# Mutational analysis of a nanobody against a Marinomonas spartinae Hpt domain

The surface that the binder covers on the Hpt domain protein of Marinomonas spartinae is largely helical. It is formed by two stretches of the chain, one near the amino terminus and one near the middle, and it presents both nonpolar and polar side chains.

Target sequence: MSEIDQNALSSLITMLDKNMVNEVRLVFEQDCQEKMALLEFAWEQQDLATVAEICHALKSSSGNLALLSLSKDFEMLEKAARKAQTEHFPLPNNLNAIKAHVSRALNDLNVYFEQTH

Starting nanobody (VHH): QVQLAESGGGLVQPGGSLRLSCSASGGTDDIIAMGWYRQAPGKQRELVASILIGLGGYTNYADSVKGRFTISRDNVEKRVYLEMNNLKPEDTAVYYCNALSPTREYWGQGTQVTVSS

Predicted complex (target, then binder):
Amino acid sequence: MSEIDQNALSSLITMLDKNMVNEVRLVFEQDCQEKMALLEFAWEQQDLATVAEICHALKSSSGNLALLSLSKDFEMLEKAARKAQTEHFPLPNNLNAIKAHVSRALNDLNVYFEQTH
Amino acid sequence: QVQLAESGGGLVQPGGSLRLSCSASGGTDDIIAMGWYRQAPGKQRELVASILIGLGGYTNYADSVKGRFTISRDNVEKRVYLEMNNLKPEDTAVYYCNALSPTREYWGQGTQVTVSS
């Protein structure tokens, strides 16, 4: 299943030019890889404030590329981390689902931009 | 839901300047890009300038306005501006503010810009 809304991404390309949106995509991919590594470390340390901050940033940057499902996942994770911080309980030790989702989204973006000019 | 309000149009002599403003209100958290389109009588609506609301502030311009027009934004208030310099009679049109979310587009009512001796 595609992780991108192709209509929304096409509308964005119409407004901003394909080359510009591809540059935004490349910046997102590098930033996302860096932030996912930081998220894993913060999760292992149960640094809930840092988890929430990273998820907030990734929610926003995913949304900029119309990765709606991924953006929603980061929003939910941000909220869970803030609730756990407030109520002083640990997050469950399971990042596999979000990591798989990121991998699919990055792959779908790469395919999209390699197929379209 | 999202409402767009334009201001700043008017009558100006060739070579003059105008500044258009557009404010977005309502559920604006998912807006990813904003911009300006224009439509002259008997012509199709065309993109003038656009800006990515997210990280980076990337901009795009129609060739006919490059170097004369500048789009900018106020991140705090979800407001965009179009600075129009060295105006020409060919710039005469109704200018529409536009906002893009992942699911839909929003349009303002338009503001008239008239460039005439």
């Amino acid at each position: 299943m595609s992780e991108i809304d192709q209509n929304a991404l096409s509308s964005l390309i119409t407004m901003l030019d394909k080359n510009m949106v591809n540059e935004v995509r490349l910046v997102f991919e590098q930033d996302c890889q860096e932030k996912m590594a930081l998220l894993e470390f913060a999760w292992e340390q149960q640094d809930l404030a840092t988890v929430a901050e990273i998820c907030h940033a990734l929610k926003s940057s995913s949304g900029n590329l119309a990765l709606l499902s991924l953006s929603k996942d980061f929003e939910m994770l941000e909220k869970a981390a803030r609730k756990a911080q407030t109520e002083h309980f640990p997050l469950p030790n399971n990042l596999n689902a979000i990591k798989a989702h990121v991998s699919r989204a990055l792959n779908d973006l790469n395919v999209y931009f390699e197929q379209t000019h | 839901q999202v409402q767009l309000a334009e201001s700043g149009g008017g009558l100006v002599q060739p070579g003059g300047s105008l500044r258009l403003s557009c404010s977005a209100s309502g559920g604006t958290d998912d807006i990813i890009a904003m911009g300006w389109y224009r439509q002259a009588p008997g012509k199709q609506r065309e993109l003038v300038a656009s800006i990515l609301i997210g990280l980076g502030g990337y901009t795009n311009y129609a060739d006919s306005v490059k170097g004369r027009f500048t789009i900018s934004r106020d991140n705090v208030e979800k407001r965009v501006y179009l600075e129009m310099n060295n105006l020409k009679p060919e710039d005469t049109a109704v200018y529409y503010c536009n906002a893009l979310s992942p699911t839909r587009e929003y349009w303002g009512q338009g503001t008239q810009v008239t460039v005439s001796s």

Residues are numbered sequentially along each chain, not by an antibody scheme, and belong to the binder unless labelled as the target's. All structures and outcomes are computed predictions, and none is measured experimentally. Each mutant is made from the best design so far, called the working design, and compared with it.

(1) The mutation p.Tyr58Phe removes a hydroxyl from CDR2. The contacts of Tyr58 are unknown, because the starting nanobody cannot be placed reliably on the target. The mutant is more likely to bind, by the model, and becomes the working design. Phe58 lies against target Met20, Glu23, Val24 and Val27, a mostly nonpolar patch where a hydroxyl would probably be costly to bury.

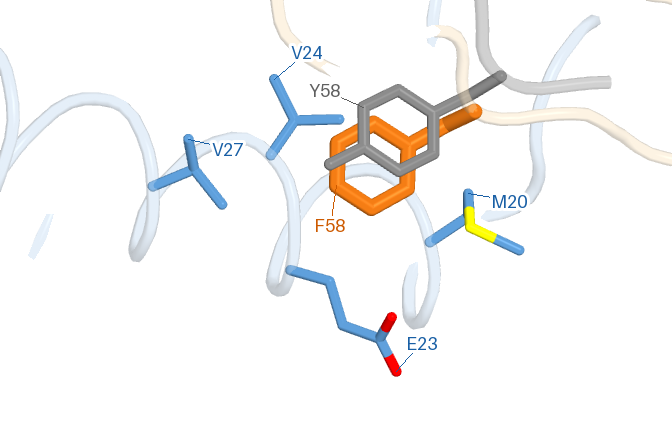
The p.Tyr58Phe site, with the old side chain in gray, the new one in orange, and target Met20, Glu23, Val24 and Val27 in blue. Throughout, dashed lines are the polar contacts of just the one model drawn; a bond that most other predictions lack is treated as absent in the text.

(2) This mutant combines p.Ile32Tyr and p.Met34Val in CDR1 with p.Gly54Ser in CDR2. Ile32 rests on target Asn64, which Gly54 grazes, while Met34 just reaches target Met15. Predicted affinity is essentially unchanged, and the mutations are not kept. Tyr32 adds target Leu12, and Ser54 hydrogen-bonds to target Asn64, but Pro102 leaves target Leu68. Gains and losses may cancel.

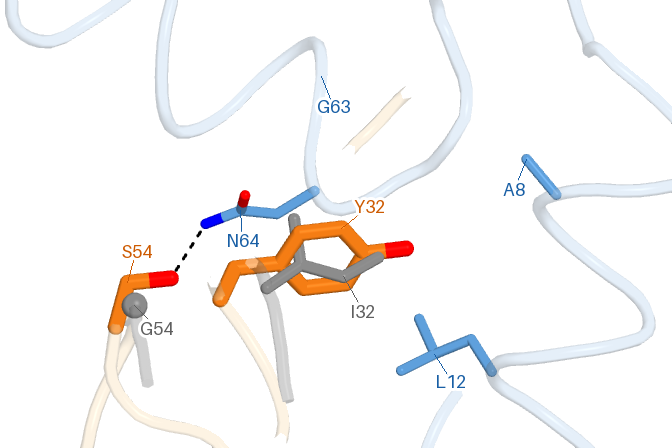
Mutations p.Ile32Tyr and p.Gly54Ser beside target Leu12, Gly63 and Asn64.

(3) Here p.Leu52Met and p.Gly54Tyr accompany p.Pro102Leu in CDR3. Leu52 sits among target Leu16, Val24 and Asn64, Gly54 skims that asparagine, and Pro102 meets target Leu68. The set is predicted to weaken binding and is discarded. No dependable binding geometry emerges. A tyrosine in place of glycine may crowd CDR2, although the effects cannot be separated.

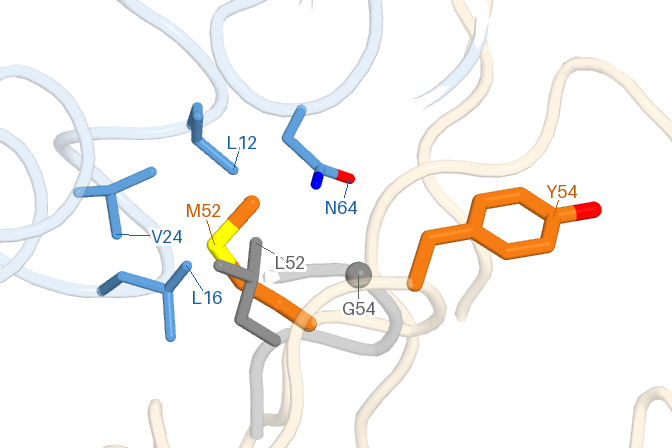
Mutations p.Leu52Met and p.Gly54Tyr with target Leu16, Val24 and Asn64.

(4) In CDR2, p.Thr59Arg replaces a threonine in marginal contact with target Met20. The mutant comes out level in the prediction, so Thr59 stays. Arg59 touches the methionine just as lightly, and Phe58 loses target Val27. The position seems peripheral enough to accept a long, charged side chain.

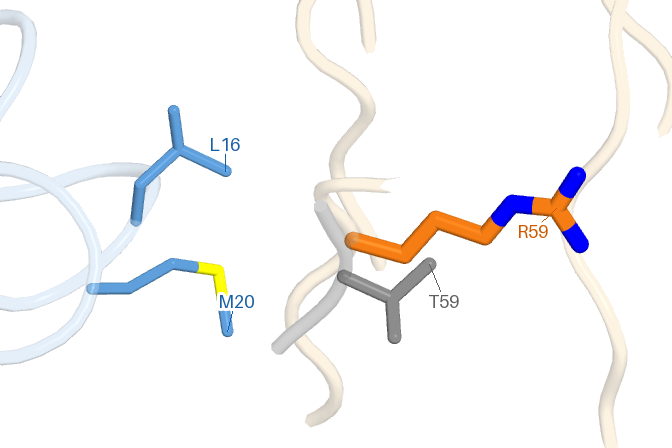
Mutation p.Thr59Arg near target Leu16 and Met20.

(5) The mutations are p.Ala33Val, p.Gly54Asn, p.Phe58Tyr and p.Pro102Gly. The old residues meet, respectively, target Met15, Asn64 (faintly), the patch around Val24, and Leu68. Predicted affinity decreases sharply, and the set is rejected. The nanobody's placement becomes uncertain. Restoring the hydroxyl at position 58 plausibly contributes, given mutant 1, but need not account for the whole loss.

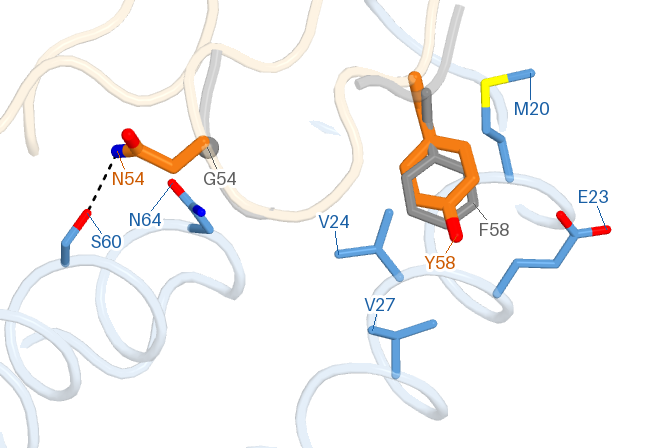
Mutations p.Phe58Tyr and p.Gly54Asn with target Met20, Val24, Val27 and Asn64.

(6) This mutant carries p.Ala33Arg, p.Phe58Leu, p.Leu100Phe and p.Pro102Val. Leu100 in CDR3 covers target Ser11, Leu12 and Met15, sharing the methionine with Ala33. Phe58 occupies the target's Val24 patch, and Pro102 adjoins target Leu68. The combination is predicted to destabilize the complex greatly and is dropped. No contacts can be assigned, though forcing a charged arginine against target Met15 is one possible cause.

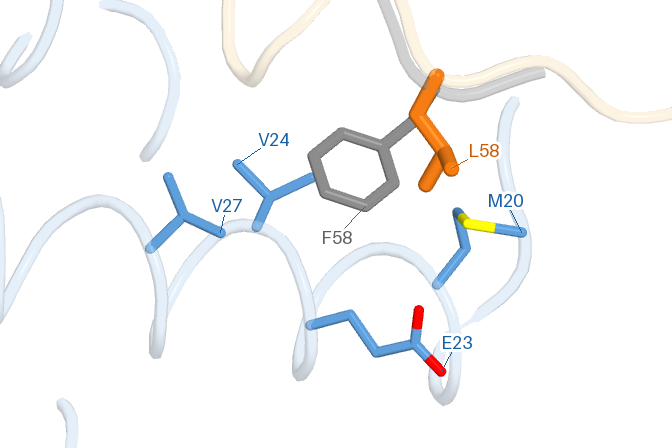
Mutation p.Phe58Leu, overlaid on the earlier design's pose, with target Met20, Glu23, Val24 and Val27.

(7) Next, p.Ile32Val and p.Gly54Tyr alter two neighbors of target Asn64, while p.Leu55Ser replaces a CDR2 leucine lying on target Val27, Phe28 and Ser61. The mutant comes out far behind in the prediction and is set aside. Its orientation is unresolved. Trimming two nonpolar side chains may cost packing, and Tyr54, shared with mutant 3, is also suspect.

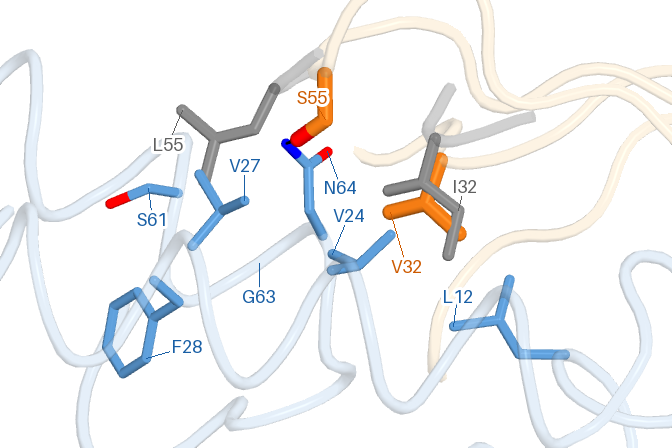
Mutations p.Leu55Ser and p.Ile32Val with target Val27, Phe28, Ser61 and Asn64.

(8) The single mutation p.Ser50Tyr changes a CDR2 serine that sits against target Met15 and hydrogen-bonds to its backbone. By the model, this mutant is much less likely to bind, and Ser50 is retained. No reliable complex is obtained. A site so close to the target's main chain probably has no room for an aromatic ring.

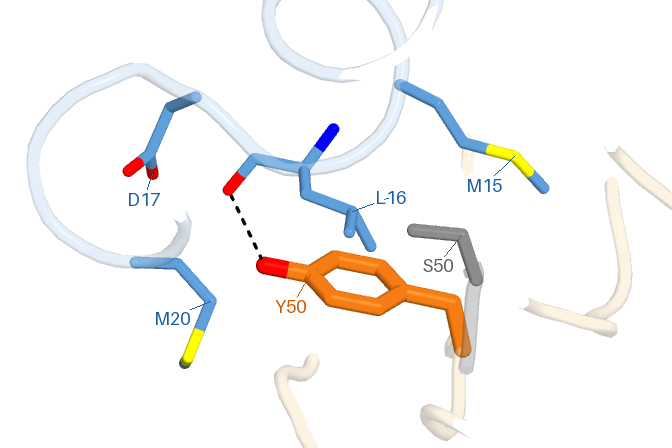
Mutation p.Ser50Tyr beside target Met15, Leu16, Asp17 and Met20.

(9) Here p.Gly54Ser joins p.Pro102Arg and p.Glu105Gln. Gly54 brushes target Asn64, Pro102 lies on target Leu68, and Glu105 in CDR3 has no consistent partner. Predicted affinity decreases, leaving the working design as it is. The model cannot settle on a placement. Since Ser54 is tolerated in mutant 2, the more positive CDR3 is the likelier cause.

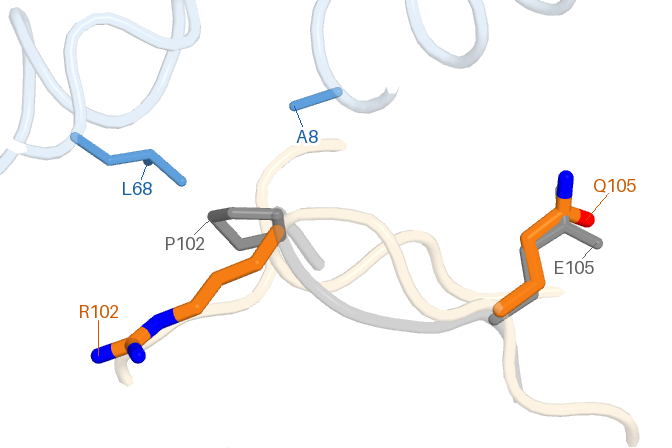
Mutations p.Pro102Arg and p.Glu105Gln with target Ala8 and Leu68.

(10) On its own, p.Ala33Val enlarges a CDR1 side chain that abuts target Met15. It is predicted to destabilize the complex and is not adopted. The interface is no longer well defined, which suggests that even a small branched residue is too bulky here. This mutation may explain part of the loss in mutant 5.

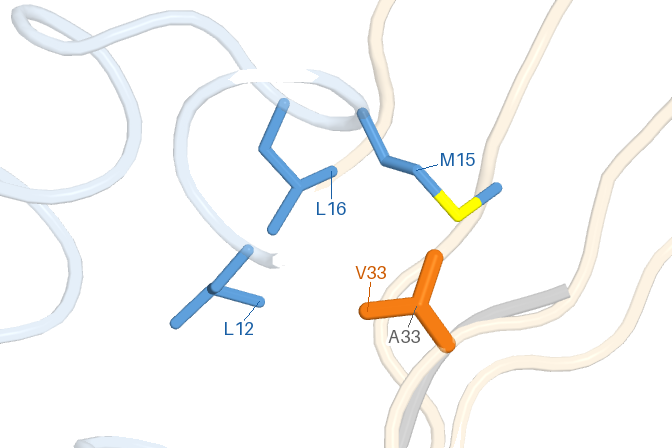
Mutation p.Ala33Val beside target Leu12, Met15 and Leu16.

(11) With p.Leu55Asn, an amide replaces the leucine that contacts target Val27, Phe28 and Ser61. The mutant is about as likely to bind, by the model, and Leu55 remains. Asn55 only grazes target Asn64, and Phe58 loses target Val27. Meanwhile Ile32 shifts from target Asn64 to Leu12, and Pro102 gains target Ala66. The leucine's packing appears dispensable, perhaps because other loops compensate.

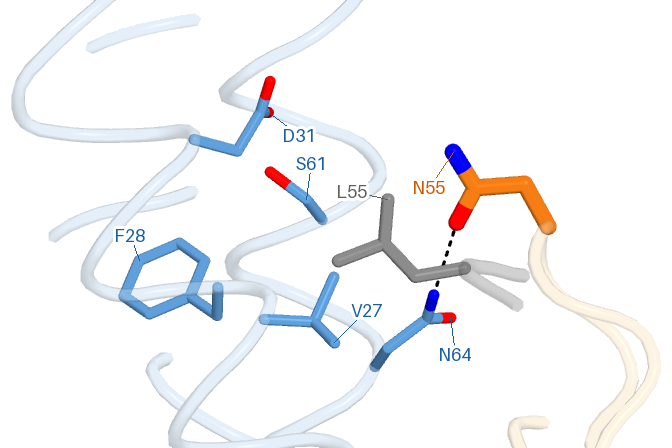
Mutation p.Leu55Asn with target Val27, Phe28, Ser61 and Asn64.

(12) This mutant groups p.Gly54Ser, p.Pro102Gly and p.Arg104Gly. Gly54 borders target Asn64 and Pro102 rests on target Leu68, whereas Arg104 makes no lasting contact. Predicted affinity holds steady, and nothing is carried forward. Ser54 again hydrogen-bonds to target Asn64, and Ile32 gains target Leu12. Reduced contact with target Leu68, Phe28 and Val27 may offset these additions.

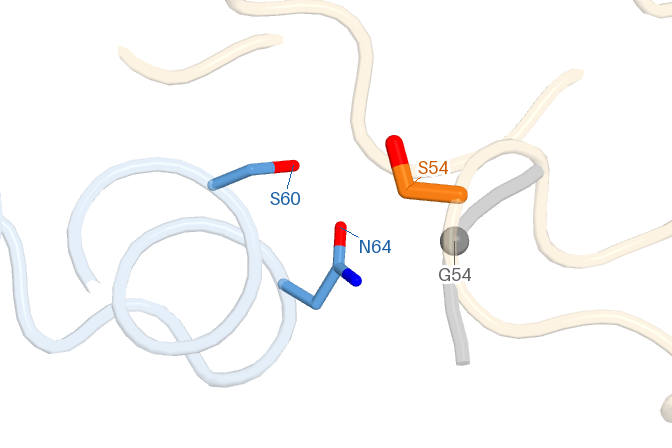
Mutation p.Gly54Ser near target Ser60 and Asn64.

(13) The adjacent CDR2 mutations p.Ile51Pro and p.Leu52Lys replace an isoleucine at the edge of target Leu16 and a leucine set among target Leu16, Val24 and Asn64. The pair is predicted to weaken binding severely and is rejected. No trustworthy arrangement remains. Lysine would bring charge into a largely nonpolar site, and proline may distort the supporting strand.

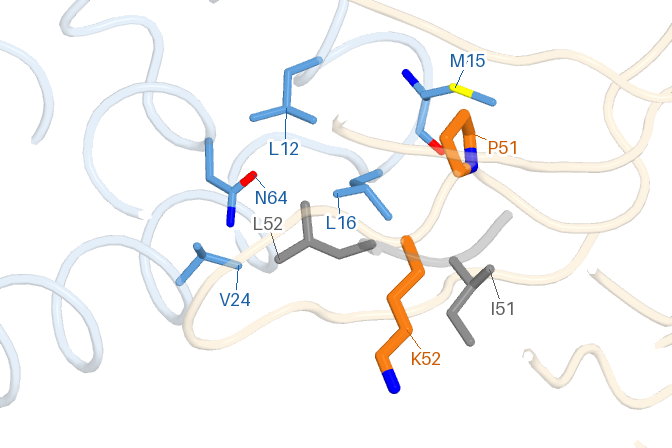
Mutations p.Leu52Lys and p.Ile51Pro, overlaid on the earlier design's pose, with target Leu16, Val24 and Asn64.

(14) The mutation p.Pro102Gln puts a flexible, polar residue where proline meets target Leu68. It comes out neither ahead nor behind in the prediction and is not retained. Gln102 keeps that contact and adds target Gly63, so the rigidity of proline seems unnecessary.

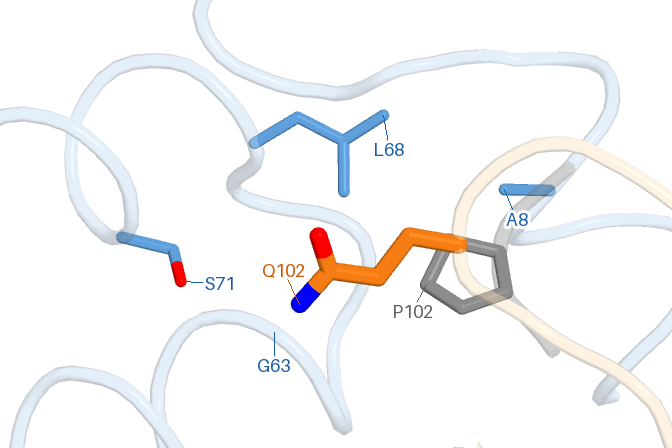
Mutation p.Pro102Gln with target Gly63, Leu68 and Ser71.

(15) Now p.Thr59Arg is paired with p.Pro102Leu, at positions that respectively skim target Met20 and lie on target Leu68. Predicted affinity increases, and both mutations enter the working design. Arg59 stays marginal, while Leu102 spreads across target Gly63, Ala66 and Leu68. Target Asn64 loses its packing with Ile32 but gains a hydrogen bond from the Leu55 backbone. Because Arg59 alone is neutral, the broader nonpolar contact of Leu102 is the likelier source of the gain.

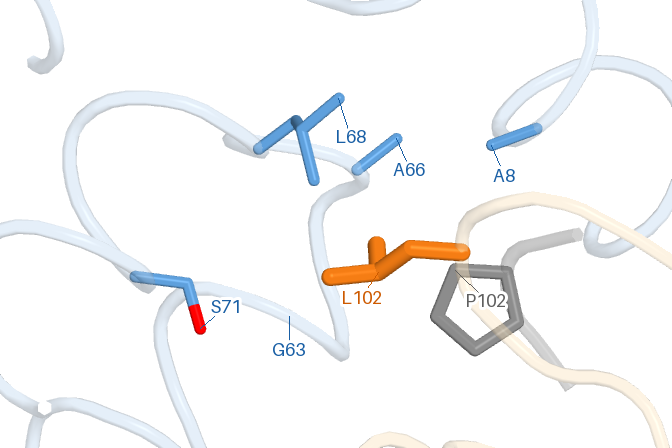
Mutation p.Pro102Leu with target Gly63, Ala66 and Leu68.

(16) This mutant combines p.Ile32Phe, p.Ser50Gly and p.Leu52Trp. Ile32 now touches target Gly63 and makes a backbone hydrogen bond to target Asn64. Ser50 bonds to the target's Met15 backbone, and Leu52 contacts target Leu16, Val24 and Asn64. The set is predicted to stabilize the complex and is carried forward. Trp52 keeps the leucine's partners, adds target Leu12, Met20 and Val21, and hydrogen-bonds to the target's Asn64 backbone. Phe32 covers target Leu12, Gly63, Asn64 and Ala66. Tyr37 and Asn98 gain target Thr14 and Met15, respectively, while Ala33 loses target Met15 and Leu55 trades target Phe28 and Ser61 for Val24. The aromatic rings may fill the surface well enough to outweigh the lost serine bond, but no mutation is tested alone.

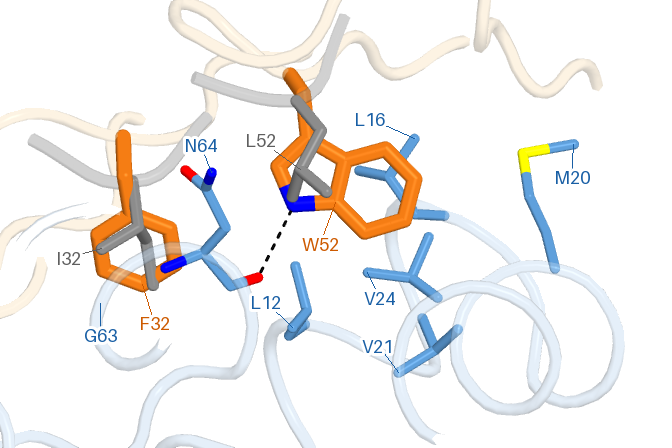
Mutations p.Leu52Trp and p.Ile32Phe among target Leu12, Leu16, Met20, Val24 and Asn64.

(17) The mutations p.Thr28Ile, p.Ile31Val, p.Gly56Pro and p.Thr103Arg span all three CDRs, at positions without persistent target contacts. The mutant comes out ahead in the prediction and becomes the working design. None of the new residues engages the target steadily, although Leu55 gains packing against target Asn64. The contacts do not readily explain the result, which may reflect loop conformation.

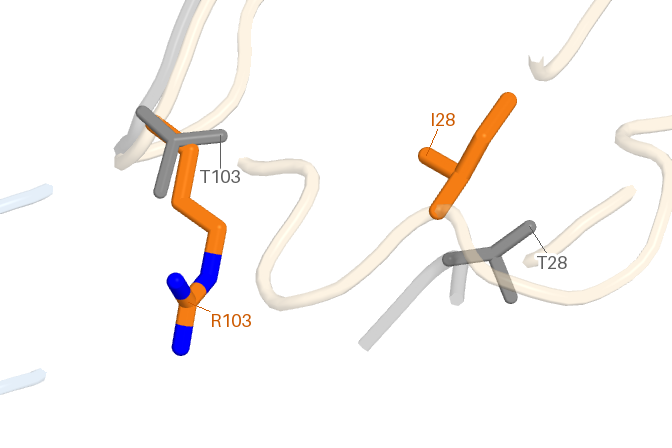
Mutations p.Thr103Arg and p.Thr28Ile, with no target residue close enough to draw.

(18) Here p.Asp30Ser, p.Ile51Leu and p.Ser101Ala come together. Asp30 in CDR1 forms a salt bridge with target Lys59, though it also lies near the like-charged target Glu75. Ile51 and Ser101 lightly touch target Leu16 and Leu68, respectively. The mutant is less likely to bind, by the model, and is discarded. Ser30 and Ala101 disengage, Leu51 remains marginal, and Leu102 loses a contact with target Ser71. Removal of the salt bridge is a plausible cause, though not an isolated one.

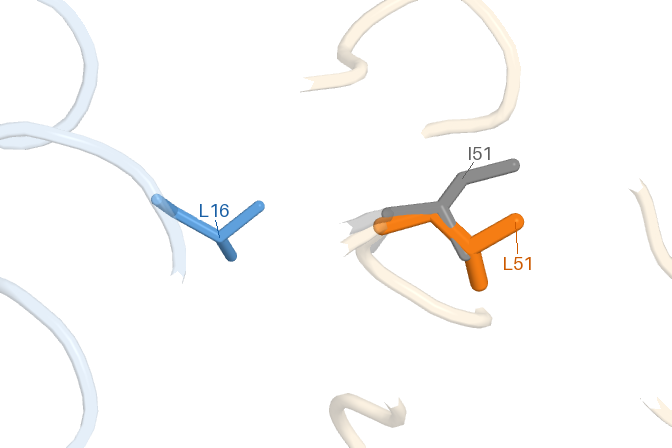
Mutation p.Ile51Leu beside target Leu16.

(19) The pair p.Phe32Val and p.Leu102His replaces a ring lying over target Gly63, Asn64 and Ala66 and a leucine now against target Gly63 and Ser71. It is predicted to weaken binding and is not kept. His102 hydrogen-bonds to target Ser60 and Asn64, but Val32 retains only target Asn64, and Trp52 loses target Met20 and Asn64. The new polar bonds apparently fail to repay the lost packing.

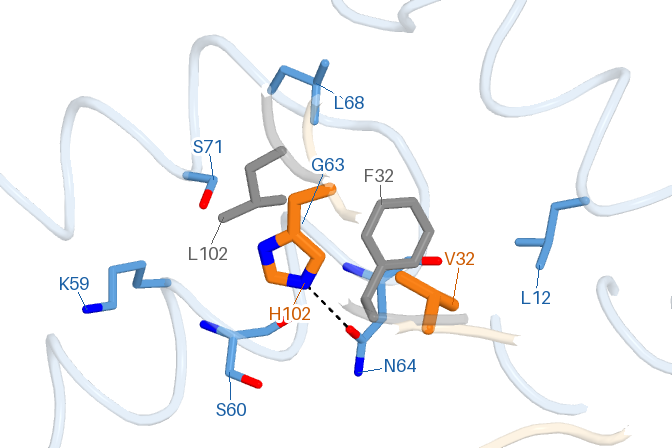
Mutations p.Leu102His and p.Phe32Val with target Ser60, Gly63, Asn64 and Ser71.

The best design overall is mutant 17, which also carries the mutations of mutants 1, 15 and 16. Its interface is modelled with confidence, and it comes out far ahead of the starting nanobody in the prediction.

Final sequence: QVQLAESGGGLVQPGGSLRLSCSASGGIDDVFAMGWYRQAPGKQRELVAGIWIGLPGFRNYADSVKGRFTISRDNVEKRVYLEMNNLKPEDTAVYYCNALSLRREYWGQGTQVTVSS

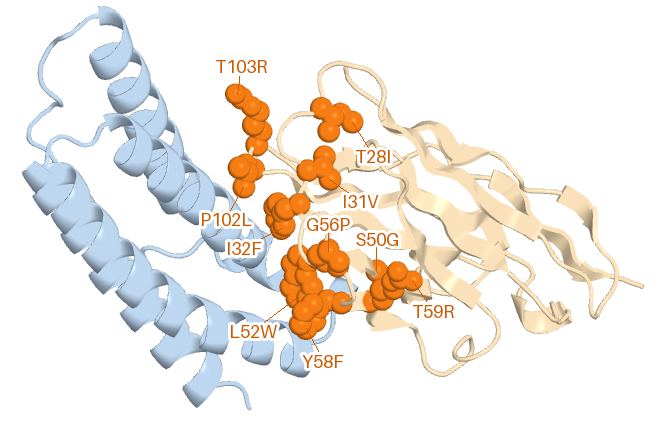
The final complex, with the target in pale blue, the binder in pale orange, and side chains that differ from the start as orange spheres.

The predictions favor a binder that covers the target's nonpolar surface from Leu12 to Val24 with aromatic and aliphatic side chains. Trp52 lies at the center and reaches across to the target's Asn64 backbone. Phe58, without a hydroxyl, covers target Met20 and Val24, while Leu100, Asn98 and the framework residues Leu47 and Asn60 surround target Met15. Around target Gly63, the favored design places Phe32 and Leu102. Polar contacts complete the edge, with Asp30 pairing with target Lys59 and Glu105 with target Ser11. Among the gains, only that of Phe58 is shown by a single mutation.

The predictions also favor keeping positions 33 and 50 small, since enlarging either alone is unfavorable. On the weaker evidence of combined mutations, they argue against Pro51, Lys52, Tyr54 and a valine at position 32. Extra hydrogen bonds to target Asn64 bring no predicted benefit in the mutants that also give up nonpolar packing.